# Reshaping a minibinder against a tRNA methyltransferase

A phenylalanine sits in a loop of the target, a tRNA methyltransferase from Parageobacillus caldoxylosilyticus, within reach of both helices of an 80-residue minibinder. Around it lies a largely helical surface of greasy side chains, with lysines along the edges.

Target sequence: MNFYQQLVQQKLKTITPEELVSYSHDYNIPLTVEQAKKILHIARTNKINVFDPQERKKWVKELAKITSPQVAKKANELFLKFVNKK

Starting binder: HSKEEELRRLKRLLRRLEDLKDFLLVMIILYMPAGKEIIESGKATEEDIEDVEDMIEFLEEFREEVQKEIERVERKIAAL

Computed backbone of the complex, before any changes:
Amino acid sequence: MNFYQQLVQQKLKTITPEELVSYSHDYNIPLTVEQAKKILHIARTNKINVFDPQERKKWVKELAKITSPQVAKKANELFLKFVNKK
Amino acid sequence: HSKEEELRRLKRLLRRLEDLKDFLLVMIILYMPAGKEIIESGKATEEDIEDVEDMIEFLEEFREEVQKEIERVERKIAAL
């Protein structure tokens, strides 16, 4: 479990915007290099681990501030569903 | 006057929602190669593979909920 999370975290630190655009082709999502630069900056500056159950209250609270209470509520419901599968 | 303030607030919220939607896309795209590496390692259990698939499904469902909220905010903007 933690192994693939470490792989994703390492990949996030090292991936270039051009590599992200290349991977996005498998998802049929057209990204420009400029969009990839912005998106990677956002992802790399996020200091809250959204997949850590102990941090869940913190990131739900931050989501409500950044977006809306409705998005934060749905995110929490989806996370509980994910955690309860195992 | 107050409509203009509400429009600026809704447009700011819309940008934040789109940034979140893009962040979730990055996470989905990064989890796909990680899942492939686990499978190709020959050491992955069925539980490991299921955990990666469950994470991708969670990210996709969350991204869909963010999209629904984007559409709701867009409808509010159109109603001004």

Every structure and every shift in binding here comes from computation, not experiment. Each design makes one or two swaps in the binder and is compared with the parent sequence, meaning the best design up to that point.

## 1. Design L17M/E61D

Binder Leu17 rests against target Thr67, while binder Glu61 touches target Leu78 and forms a salt bridge with Lys81. With L17M/E61D, predicted binding improves, and this design becomes the parent sequence.

Met17 stays on Thr67, and Asp61 keeps Leu78 but gives up the bridge. Binder Arg16 gains a hydrogen bond to the backbone of target Lys65. Flexible methionine may settle better here, but neither swap can be credited alone.

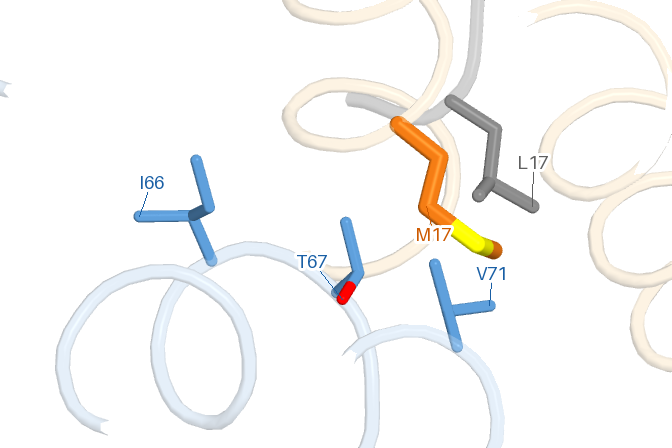
L17M beside target Ile66, Thr67 and Val71, with the old side chain gray, the new one orange and target residues blue. Each close-up shows one of several predicted models, with close polar atoms joined by dashes; the discussion ignores those that don't recur across predictions.

## 2. Design P33V

Binder Pro33, in the first helix, lies against target Tyr23 and Tyr27. Modelled against the target, P33V shows a large gain in affinity and is carried forward.

Val33 keeps Tyr23 and trades Tyr27 for Lys11, while binder Phe23 now reaches target Ile48 and Phe51. Proline cannot donate a backbone hydrogen bond, so valine may let the helix seat better while keeping this position small and nonpolar.

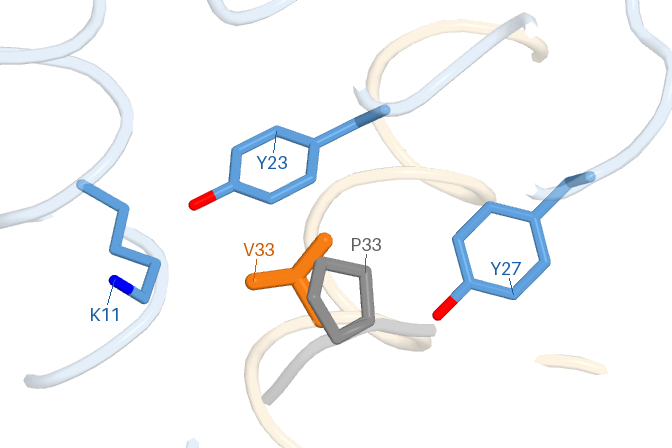
P33V with target Lys11, Tyr23 and Tyr27.

## 3. Design E65D

Binder Glu65 only grazes target Lys74 and Leu78. One would expect E65D to bind far more weakly than the parent sequence, which stays.

Asp65 touches Lys74, but binder Tyr31 loses its hydrogen bond to the backbone of target Val50. Aspartate is shorter and less comfortable in a helix, which may matter even though the charge is preserved.

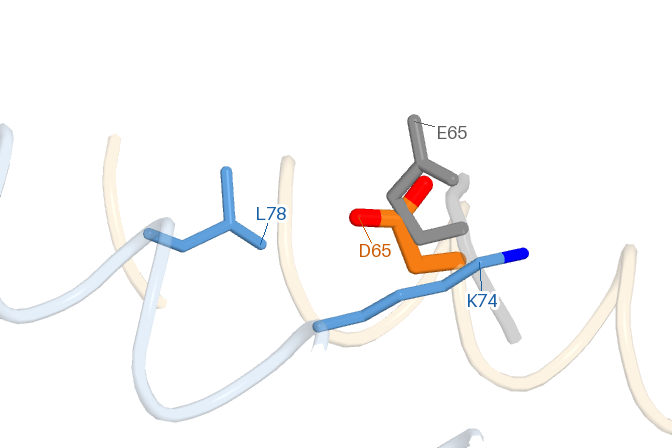
E65D with target Lys74 and Leu78.

## 4. Design E69K

Binder Glu69 leans on target Val71. With E69K, computed binding suffers badly, and the swap is dropped.

Lys69 merely brushes target Thr67, and binder Phe23 leaves target Asn46 and Ile48. A positive charge may be unwelcome so near target Lys74, shifting how the whole binder sits.

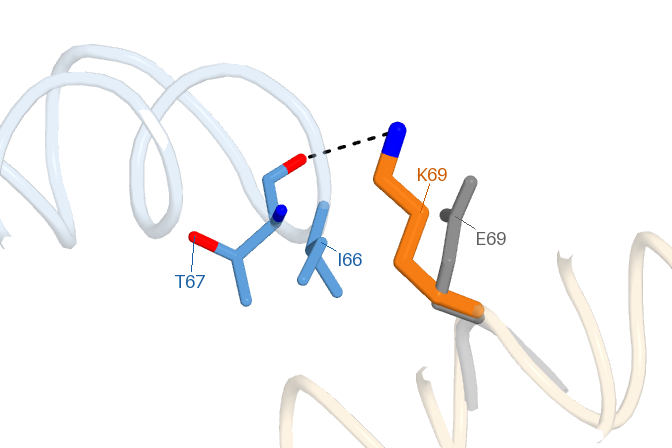
E69K with target Ile66 and Thr67, the old binder overlaid on the new pose.

## 5. Design D19E/A34V

Binder Asp19 forms a salt bridge with target Lys38 and touches Ile42, while binder Ala34 meets target Leu7. The prediction for D19E/A34V is a large loss in affinity, so the parent sequence stands.

Glu19 keeps Ile42 without the bridge. Val34 adds target Tyr4 and Val8, yet binder Tyr31 loses its bond to target Val50. The extra contacts could reflect crowding, though either swap may be responsible.

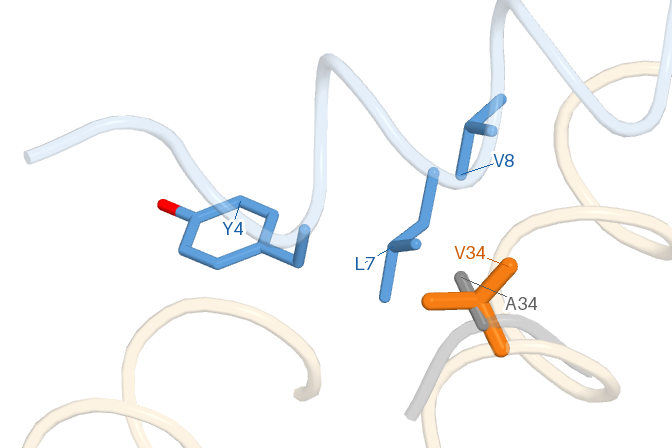
A34V with target Tyr4, Leu7 and Val8.

## 6. Design D54S/F58L

Binder Asp54 skims target Phe82, and binder Phe58 nestles among target Phe51, Ala75, Leu78, Phe79 and Phe82. D54S/F58L is expected to bind far more weakly than the parent sequence and is set aside.

Ser54 touches Phe82, which is also all that Leu58 retains. Leucine probably cannot fill the aromatic pocket as the ring does, although the serine's share of the loss is unknown.

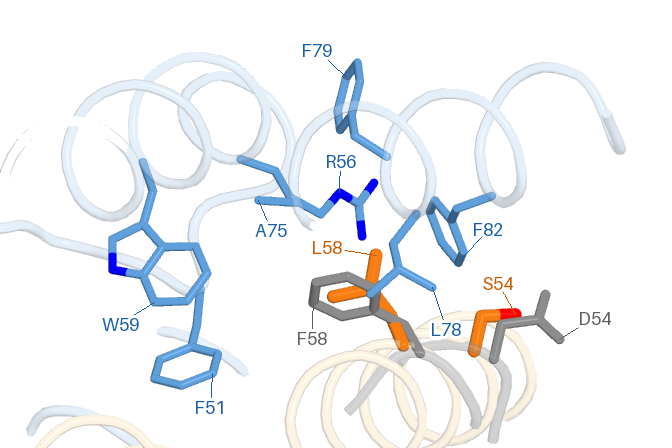
F58L and D54S with target Phe51, Arg56, Trp59, Ala75, Leu78, Phe79 and Phe82.

## 7. Design L25N

Binder Leu25 contacts Ile29 in a target loop. With L25N, predicted binding is essentially unaffected, and the parent sequence is kept.

Asn25 still meets target Ile29, while binder Phe23 exchanges some partners for others. That a polar amide serves about as well suggests a partly exposed position.

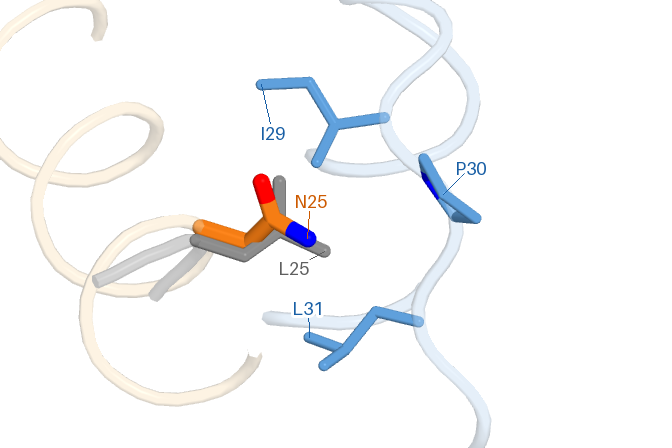
L25N with target Ile29, Pro30 and Leu31.

## 8. Design V26K

Binder Val26 sits against target Leu20 and Ile39. Modelled against the target, V26K shows a severe loss in affinity and is discarded.

The complex can no longer be placed with confidence, so no new contacts can be described. Burying a long, charged side chain among hydrophobic ones is the likely problem.

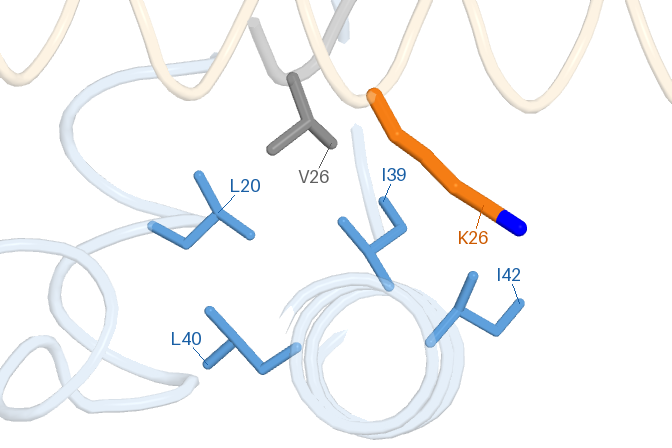
V26K with target Leu20, Ile39, Leu40 and Ile42.

## 9. Design D22Y/F62L

Binder Asp22 touches target Ile39, and binder Phe62 spans target Leu63, Val71, Ala75 and Leu78. One would expect D22Y/F62L to bind more weakly than the parent sequence, which remains in place.

Tyr22 still meets Ile39. Leu62 keeps Leu63 and Ala75 and finds target Phe51, but lets go of Val71 and Leu78. Leucine may cover this patch less fully, though the tyrosine could also contribute.

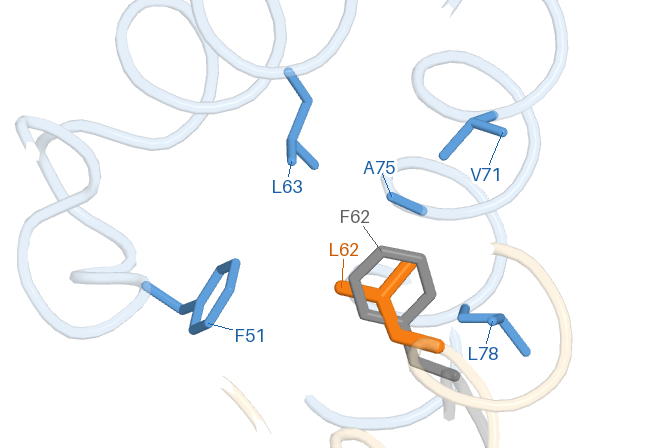
F62L with target Phe51, Leu63, Val71, Ala75 and Leu78.

## 10. Design D61E

Binder Asp61 rests on target Leu78. With D61E, computed binding improves, giving a new parent sequence.

Glu61 reaches target Phe82 as well as Leu78, and binder Asp54 and Met55 gain target Val83. Its extra methylene and greater liking for helices may help seat the second helix. This restores the starting residue, hinting that Met17 supplied the gain in design 1, although Val33 has since changed the context.

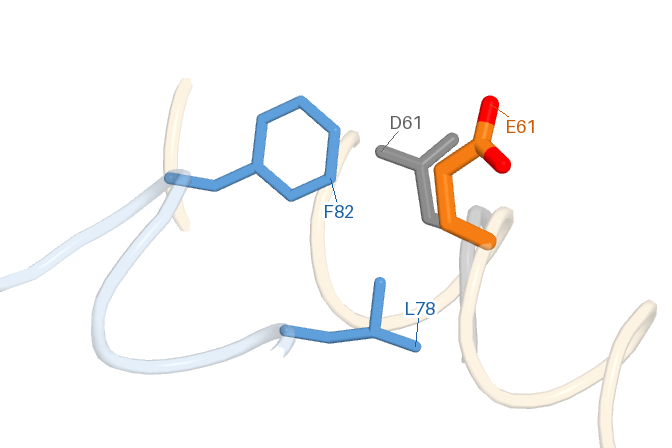
D61E with target Leu78 and Phe82.

## 11. Design M32K

Binder Met32 lies along target Tyr27. The prediction for M32K is no real change in affinity, and the swap is not adopted.

Lys32 keeps that contact and adds a hydrogen bond to Tyr27 through its own backbone. Lysine's carbon stem can probably stand in for methionine while the charged tip stays in water.

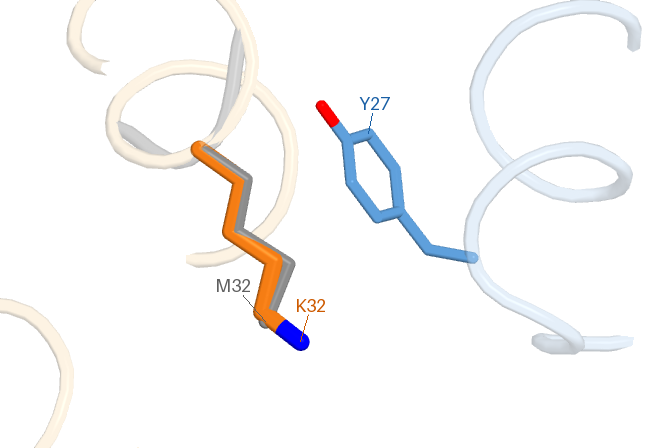
M32K with target Tyr27.

## 12. Design D22V

Binder Asp22 again starts against target Ile39. D22V is expected to bind far more weakly than the parent sequence and goes no further.

Val22 keeps Ile39, while binder Asp54 and Met55 lose target Val83. The local contacts do not explain the drop. Both designs that replace Asp22 fare worse, so its charge may be useful near target Lys38.

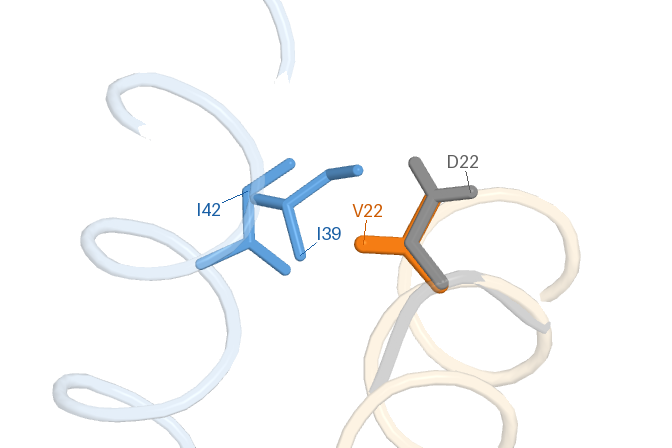
D22V with target Ile39 and Ile42.

## 13. Design D19T

In the present parent sequence, binder Asp19 touches target Ile42. With D19T, predicted binding suffers heavily, so aspartate stays.

Thr19 holds Ile42, but binder Leu24 loses target Phe51 and binder Tyr31 loses a hydrogen bond to target Gln5. Aspartate's earlier bridge to target Lys38 hints at a role for charge. The glutamate in design 5 did not form that bridge, so length may count too.

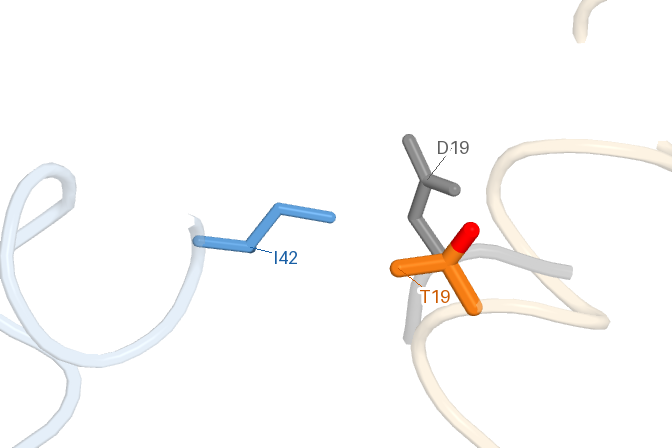
D19T with target Ile42.

## 14. Design F23L

Binder Phe23 fits among target Ala43, Asn46, Ile48, Asn49 and Phe51. Modelled against the target, F23L shows a large loss in affinity and is left behind.

Leu23 retains only Ala43 and Asn46. It appears too small to reach along the loop to Phe51, so being hydrophobic is probably not enough here.

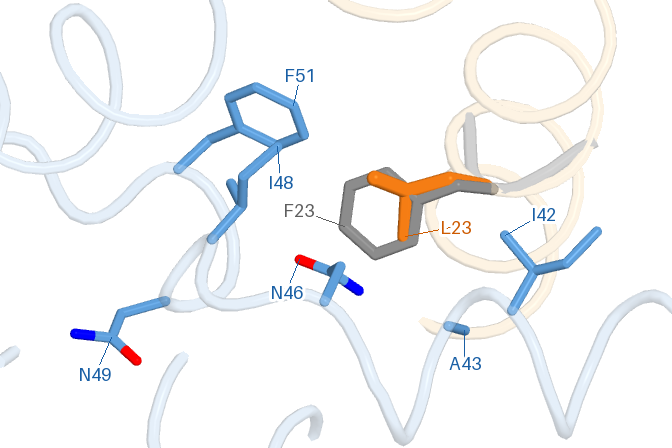
F23L with target Ile42, Ala43, Asn46, Ile48, Asn49 and Phe51.

## 15. Design E37L

Binder Glu37 forms a salt bridge with target Lys11. One would expect E37L to bind far more weakly than the parent sequence, which is retained.

Leu37 finds no lasting partner, and binder Tyr31 loses its hydrogen bonds to target Gln5 and Val50. The charge pair may help pin down this end of the helix, a job leucine cannot do.

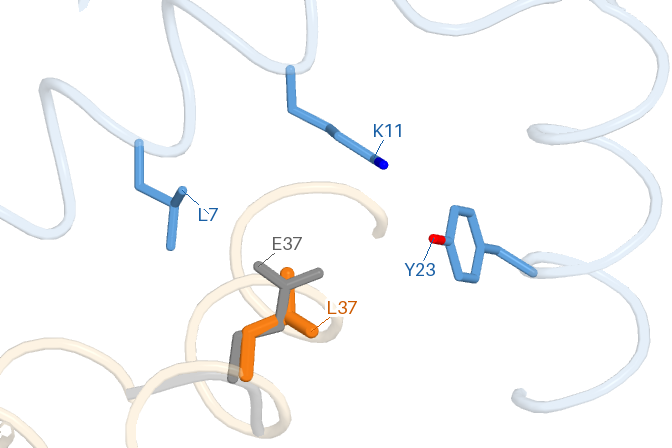
E37L with target Leu7, Lys11 and Tyr23.

## 16. Design D19E/A34V

This pair returns, now alongside Glu61, with binder Asp19 on target Ile42 and binder Ala34 on target Leu7. Computed binding again suffers greatly, and neither swap is kept.

Glu19 stays on Ile42, Val34 adds target Val8, and binder Tyr31 parts from target Gln5. Valine may again crowd its neighbors, but design 13 shows that changing position 19 alone can be costly, so the cause remains open.

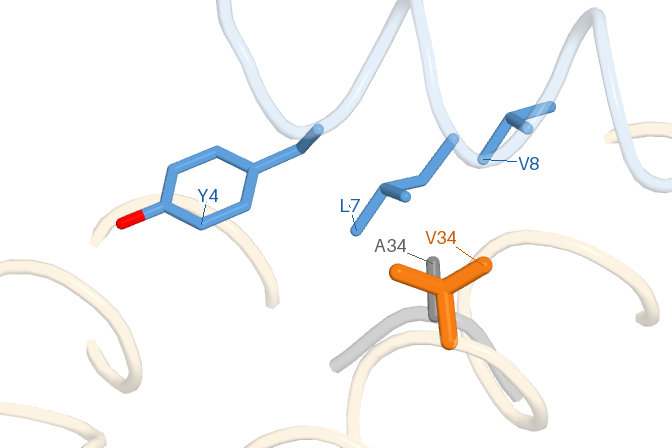
A34V with target Tyr4, Leu7 and Val8.

## 17. Design R16Y

Binder Arg16 lies against target Ile66. The prediction for R16Y is a large loss in affinity, leaving the parent sequence unchanged.

Tyr16 keeps Ile66, adds target Leu63 and hydrogen-bonds to target Trp59. However, binder Phe23 and Leu24 both lose target Phe51. The rigid ring may win its local contacts by displacing more valuable ones.

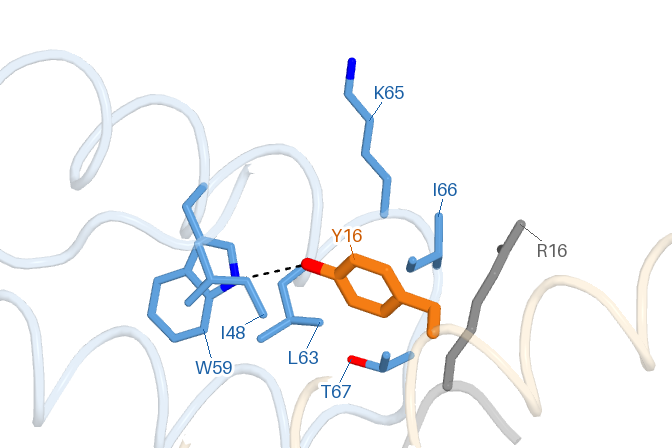
R16Y with target Ile48, Trp59, Leu63, Lys65, Ile66 and Thr67.

## What the target wants

The best design is number 10, which differs from the start only by L17M/P33V. It is predicted to bind far better than the starting binder, with a confidently modelled interface.

Final binder: HSKEEELRRLKRLLRRMEDLKDFLLVMIILYMVAGKEIIESGKATEEDIEDVEDMIEFLEEFREEVQKEIERVERKIAAL

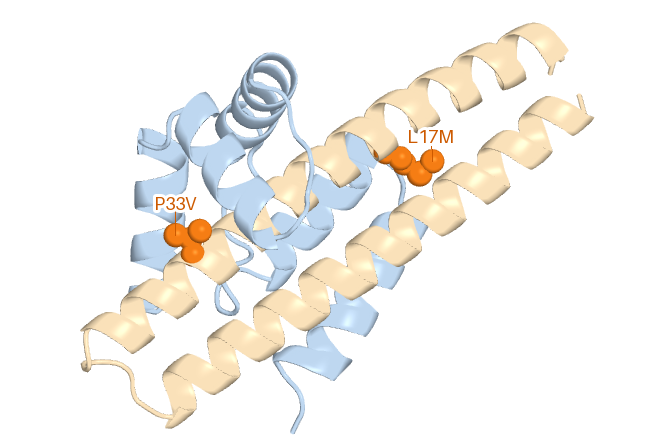
The final complex, with the target pale blue, the binder pale orange and side chains that differ from the start as orange spheres.

The predictions favor an aromatic core around target Phe51. Binder Phe23 fills the neighboring loop, while binder Phe58 and Phe62 cover the helix carrying target Ala75 and Leu78. Leucine fares poorly at all three, though only position 23 was tested alone. Compact nonpolar side chains suit binder positions 26 and 33, with valine strongly favored over proline at 33. Methionine at 17 and alanine at 34 are reasonable choices, on evidence from paired swaps. Binder Tyr31, never swapped, hydrogen-bonds to target Gln5 and Val50, and many weaker designs disturb it.

At the rim, the predictions favor particular acids: aspartate at binder positions 19 and 22, glutamate at 37 opposite target Lys11, and glutamate at 61, 65 and 69. Positions 25 and 32 tolerate the polar swaps tried. They argue against burying a charge at 26, reversing the charge at 69, shortening the acids at 61 and 65, or placing tyrosine at 16, where new local contacts come at the expense of the core.